Antibody Fv variants against the Macrodomain Ori protein

The target is the Macrodomain Ori protein: MAESFTTTNRYFDNKHYPRGFSRHGDFTIKEAQLLERHGYAFNELDLGKREPVTEEEKLFVAVCRGEREPVTEAERVWSKYMTRIKRPKRFHTLSGGKPQVEGAEDYTDSDD

The starting Fv, with heavy (HC) and light (LC) chains each numbered sequentially, is: VH: EVQLVQSGAEVKKPGSSVKVSCKASGGTFDDYDISWVRQAPGQGLEWMGGIDLQVGSINYAQKFQGRVTITADESTSTAYMELSSLRSEDTAVYYCAREDVRHASYIDSWGQGTLVTVSS VL: NFMLTQPHSVSESPGKTVTISCTRSSGSIGSSNVYWYQQRPGSAPTTVIYRNNKRPSGVPDRFSGSIDSSSNSASLTISGLKTEDEADYYCQSLDTSSSQAVFGGGTKLTVL

All structures and outcomes here come from computed predictions rather than laboratory measurements.

The first design combines HC Ser57 to Leu in CDR-H2 with HC Ala104 to Asp in CDR-H3. Against the target, it is predicted to perform far better than the starting Fv. HC Ser57 only grazes target Phe12 and Tyr40, whereas leucine packs against both and also reaches target Tyr11. HC Ala104 has no stable contact, and the aspartate just brushes target Arg90. A hydrophobic side chain settling among three aromatic rings is a plausible source of the gain, but the effects of the two mutations cannot be separated. Both are carried forward in the baseline, the best design so far, on which each later design is built.

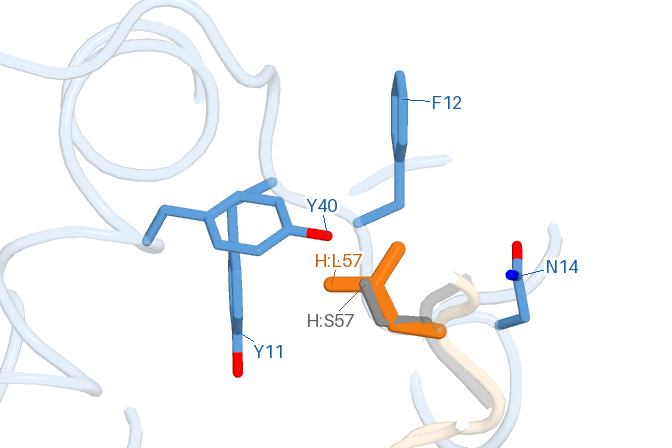
HC Ser57 to Leu beside target Tyr11, Phe12, Asn14 and Tyr40, with the old side chain in gray, the new one in orange and target residues in blue. Throughout, dashed lines are the polar contacts of just the one model drawn; the text follows the consensus of the predictions, so the two can differ.

Changing HC Val55 to Leu in CDR-H2 sharply lowers predicted affinity. The valine rests against target Asp13 while its backbone hydrogen bonds to the backbone of target Asn14 and Lys15. The leucine variant cannot be placed reliably on the target, so its contacts are unknown. Leucine branches one carbon farther out than valine, a shape that may sit poorly beside these paired loops. The baseline keeps valine.

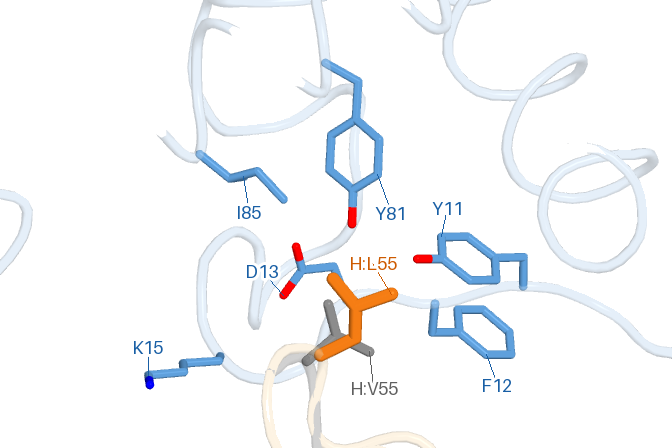
HC Val55 to Leu, overlaid on the baseline pose, near target Tyr11, Asp13, Lys15 and Tyr81.

The design with HC Ser105 to Asp in CDR-H3 seems, as modelled, to bind less strongly than the baseline. Serine lies against Leu47 on a target helix. Aspartate makes only glancing contact with target Leu47, Gly48, Lys49 and Arg90, and LC Asn33 also stops packing against target Glu51. A carboxylate is probably a poor neighbor for leucine, and it gains no salt bridge from the nearby basic residues in compensation. The mutation is dropped.

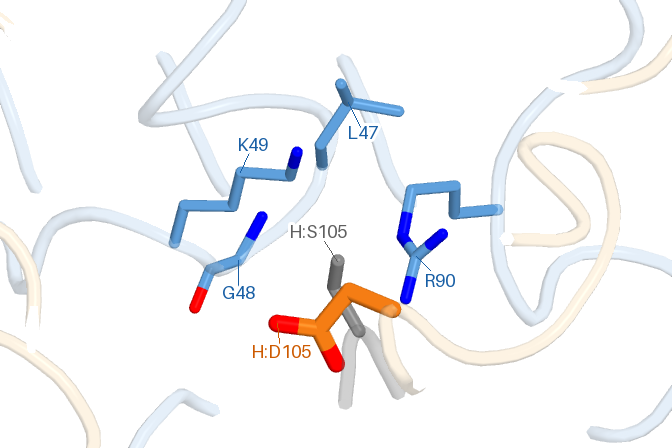
HC Ser105 to Asp with target Leu47, Gly48, Lys49 and Arg90.

Against the target, the design with HC Gln54 to Glu in CDR-H2 is computed to perform far worse than the baseline. Glutamine hydrogen bonds to target Arg87. Glutamate looks like a natural partner for that arginine, yet the variant has no dependable binding pose. The swap adds a charge and removes a hydrogen bond donor, but the contacts do not show whether either causes the loss. HC Gln54 stays.

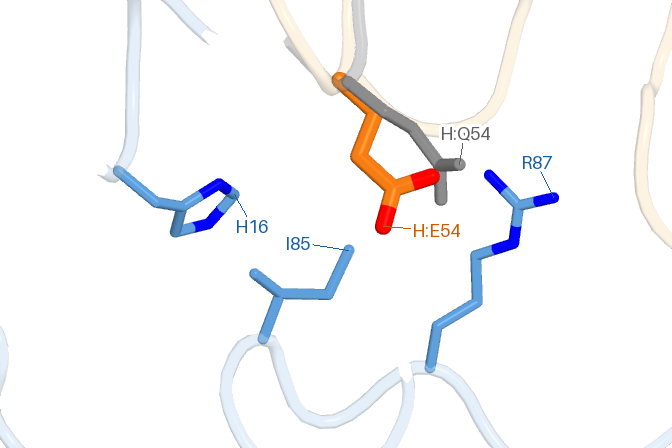
HC Gln54 to Glu, overlaid on the baseline pose, with target His16, Ile85 and Arg87.

The effect of LC Thr96 to Tyr in CDR-L3 is a large drop in expected affinity. Threonine sits against Arg50 in a target loop. Tyrosine can stack on arginine in other settings, but here the position of the Fv becomes uncertain. One possibility is that the ring needs more room than this site offers. The baseline is unchanged.

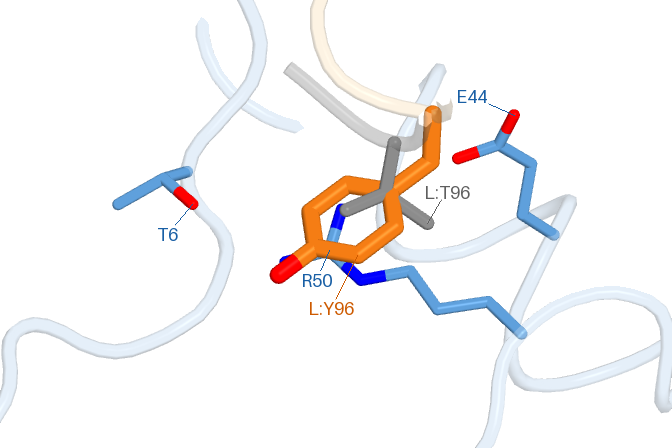
LC Thr96 to Tyr near target Thr6, Glu44 and Arg50.

With HC Val55 to Arg, the Fv appears in the prediction to bind more strongly than the baseline. Arginine preserves the packing against target Asp13 and the backbone bonds to target Asn14 and Lys15. It adds hydrogen bonds to target Tyr11 and Tyr81 and also lies against the first of these. Elsewhere, HC His103 gains a hydrogen bond and packing with target Arg65, while HC Asp33 loses its salt bridge to target Lys49 and HC Val101 loses its packing against target Leu47. Given the leucine result, extra bulk alone is an unlikely explanation. The benefit more probably comes from a long, flexible side chain that carries hydrogen bond donors out to the two tyrosines. This design becomes the baseline.

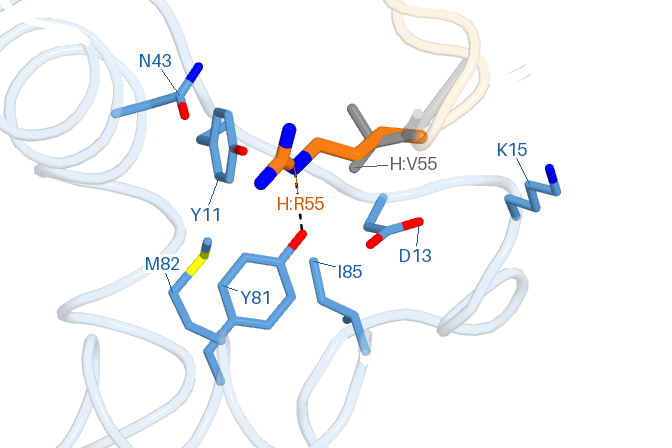
HC Val55 to Arg among target residues including Tyr11, Asp13, Lys15 and Tyr81.

Against the target, the design with LC Asn33 to Thr in CDR-L1 is predicted to outperform the baseline. Asparagine hydrogen bonds to the backbone of target Gly48, pairs backbone to backbone with target Lys49, and both packs against and hydrogen bonds to target Glu51. Threonine gives up that last bond and keeps the rest, adding packing against target Lys49 and a side-chain hydrogen bond to its backbone. LC Asn52 now hydrogen bonds to target Glu51, although LC Arg51 comes close to the like charge of target Arg65. The compact hydroxyl side chain seems to fit the backbone of this target loop more closely. The mutation joins the baseline.

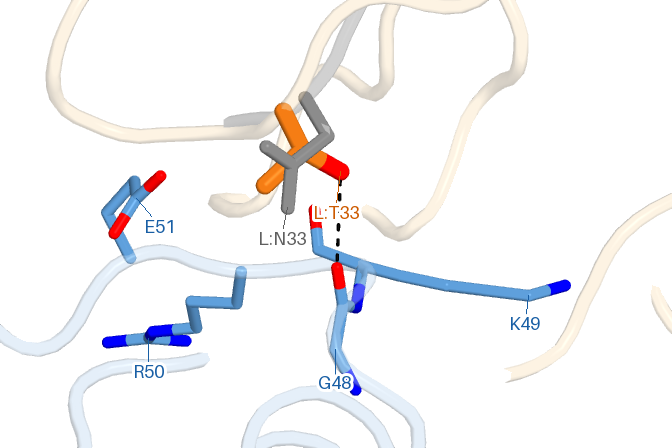
LC Asn33 to Thr beside target Gly48, Lys49, Arg50 and Glu51.

Mutating HC Leu57 to Tyr greatly reduces computed affinity. Leucine is nestled against target Tyr11, Phe12 and Tyr40, and with tyrosine there is no trustworthy model of the complex. An aromatic patch does not necessarily welcome another ring, and the longer, rigid side chain with its polar tip may not fit where leucine does. Leucine is retained.

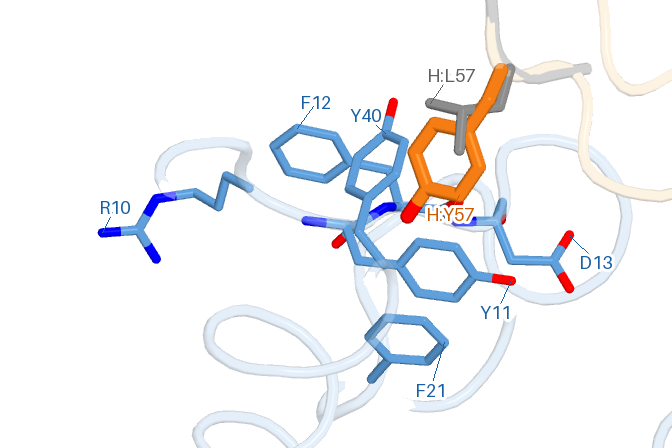
HC Leu57 to Tyr, overlaid on the baseline pose, among target residues including Tyr11, Phe12 and Tyr40.

The design with LC Ser99 to Pro in CDR-L3 is expected to bind less strongly than the baseline. Serine packs against target Tyr40 and hydrogen bonds to target Glu44, both helical residues. Proline has no donor for that bond and only skims the tyrosine. Nearby, LC Thr96 loses its packing against target Arg50 and LC Ser97 loses its backbone pairing with target Thr8, which suggests that proline reshapes the loop. New salt bridges from HC Asp104 to target Arg65 and from LC Arg51 to target Glu51 apparently do not make up the difference. Serine stays in place.

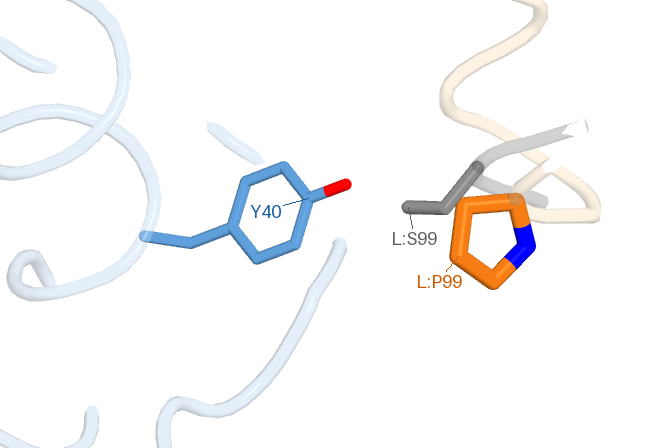
LC Ser99 to Pro beside target Tyr40, with the baseline Fv overlaid on the variant's pose.

Against the target, the LC Thr33 to Tyr design is modelled as performing far worse than the baseline. Threonine bonds to the backbone of target Gly48 and Lys49 and packs against target Lys49 and Glu51, while the tyrosine variant has no well-defined placement. Both side chains carry a hydroxyl, but tyrosine holds it much farther out, probably too far for a space that accommodates threonine or asparagine. The baseline keeps threonine.

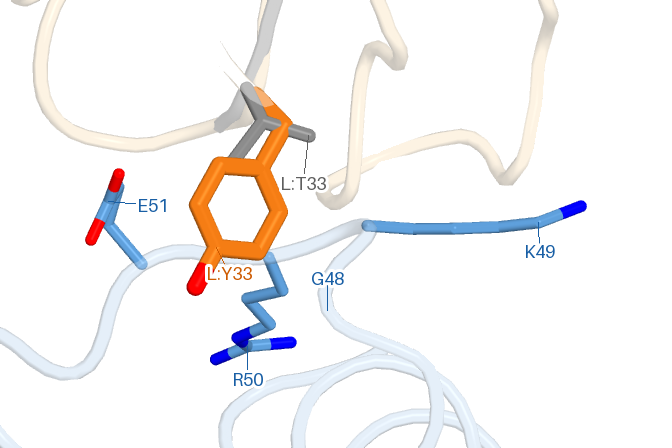
LC Thr33 to Tyr, overlaid on the baseline pose, with target Gly48, Lys49, Arg50 and Glu51.

The mutation HC Arg55 to Gln lowers predicted affinity by a wide margin. Arginine engages target Tyr11, Asp13, Asn14, Lys15 and Tyr81, whereas glutamine makes no lasting contact and the Fv shifts on the target. LC Asn52 loses its hydrogen bond to target Glu51, and LC Arg51 is no longer close to target Arg65. Glutamine can donate hydrogen bonds, but it is shorter than arginine and uncharged, so it may offer neither the reach of arginine nor the compact packing of valine. Arginine remains.

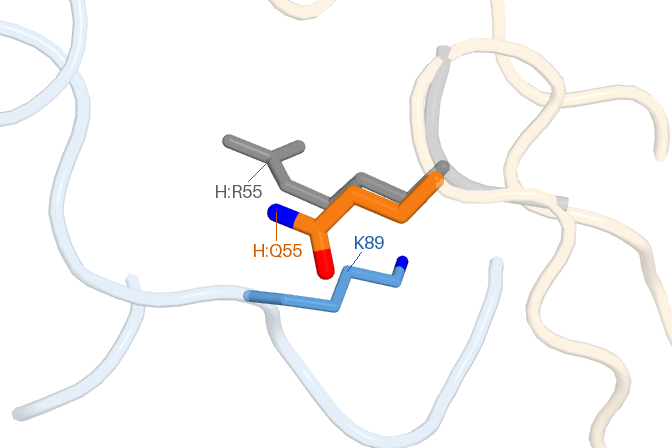
HC Arg55 to Gln with target Lys89, the baseline Fv being overlaid on the variant's pose.

A design pairing LC Ser31 to Trp in CDR-L1 with LC Leu94 to Tyr in CDR-L3 seems, by prediction, to bind far less strongly than the baseline. LC Ser31 makes a backbone-to-backbone hydrogen bond with target Glu51, which tryptophan trades for packing against target Val53. LC Leu94 rests against target Glu44, while tyrosine lies against target Lys49 instead. Both rings find something to touch, but the new contacts may be worth less than the old ones. The loss cannot be assigned to either mutation alone, and neither is kept.

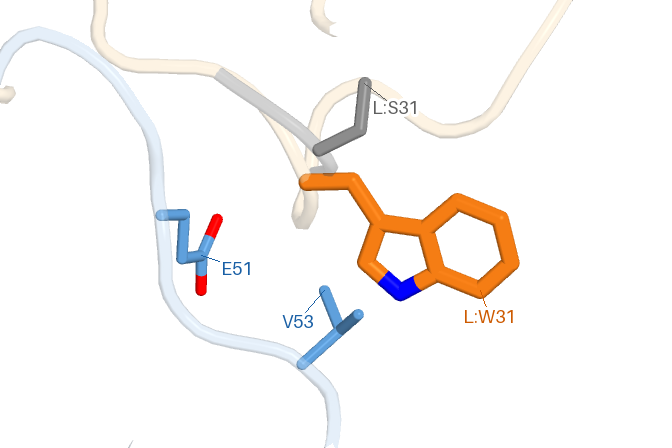
LC Ser31 to Trp near target Glu51 and Val53.

Against the target, the LC Thr96 to Leu design is computed to fare much worse than the baseline. Leucine packs against target Arg50 as threonine does, but the binding pose moves. LC Ser31 loses its backbone bond to target Glu51, HC Gly56 loses its hydrogen bond to target Asn14, and HC Leu57 no longer packs against target Tyr11. Taken with the tyrosine result, this suggests that larger side chains here disturb how the whole Fv sits, even when the local contact survives. Threonine is kept.

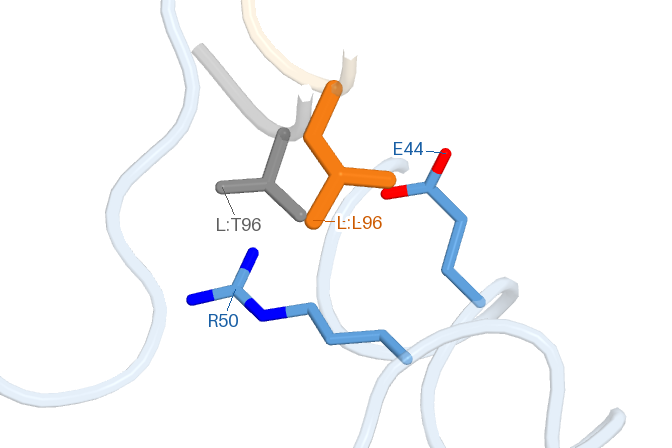
LC Thr96 to Leu beside target Glu44 and Arg50.

Together, HC Leu57 to Asp and LC Ser31 to Met cut expected affinity steeply. In the baseline, the leucine contacts target Tyr11, Phe12 and Tyr40, and the serine pairs with the backbone of target Glu51. The variant's pose is too uncertain to assign new contacts. Putting a charge against the aromatic patch is probably costly, but methionine may contribute as well. Both mutations are discarded.

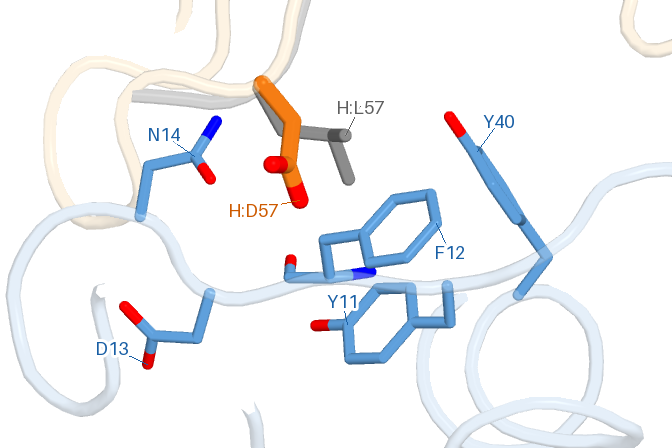
HC Leu57 to Asp, overlaid on the baseline pose, with target Tyr11, Phe12, Asp13, Asn14 and Tyr40.

The best design overall carries HC Val55 to Arg, HC Ser57 to Leu, HC Ala104 to Asp and LC Asn33 to Thr. It has a confidently modelled interface and is predicted to bind far better than the starting Fv.

Its sequence is: VH: EVQLVQSGAEVKKPGSSVKVSCKASGGTFDDYDISWVRQAPGQGLEWMGGIDLQRGLINYAQKFQGRVTITADESTSTAYMELSSLRSEDTAVYYCAREDVRHDSYIDSWGQGTLVTVSS VL: NFMLTQPHSVSESPGKTVTISCTRSSGSIGSSTVYWYQQRPGSAPTTVIYRNNKRPSGVPDRFSGSIDSSSNSASLTISGLKTEDEADYYCQSLDTSSSQAVFGGGTKLTVL

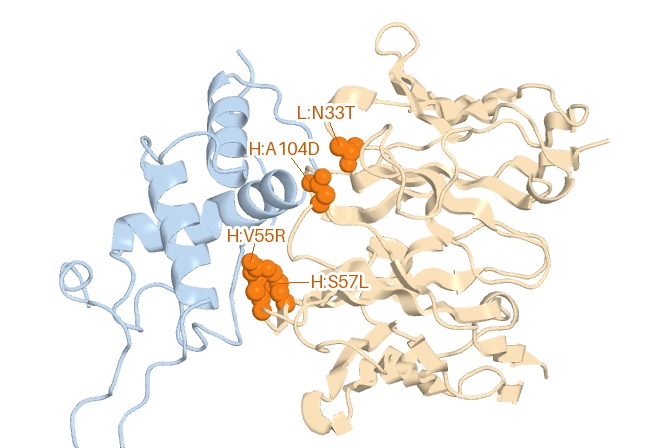
The whole final complex, with the target in pale blue, the Fv in pale orange and the side chains that differ from the start as orange spheres.

The predictions favor a binder that holds two target loops through backbone hydrogen bonds, supported by closely fitting side chains. Along target Tyr11 to Lys15, they favor a long, positively charged donor at HC 55, where arginine reaches target Tyr11 and Tyr81. They also favor a medium aliphatic side chain at HC 57 against the aromatic patch, although leucine's gain is seen only alongside HC Asp104. Along target Gly48 to Glu51, they favor small polar residues: threonine at LC 33 and LC 96 and, on the evidence of paired mutations only, serine at LC 31. LC Leu94 and LC Ser99 cover the helical surface around target Tyr40 and Glu44. Salt bridges from HC Asp30 and HC Glu74 to target Lys15, and from HC Glu99 to target Lys49, round out the modelled interface.

The predictions argue against bulky side chains at LC 33 and LC 96, tyrosine at HC 57, leucine or glutamine at HC 55, and proline at LC 99. They also disfavor acidic residues at HC 54 and HC 105, where neutral glutamine and serine do better despite the basic target residues nearby.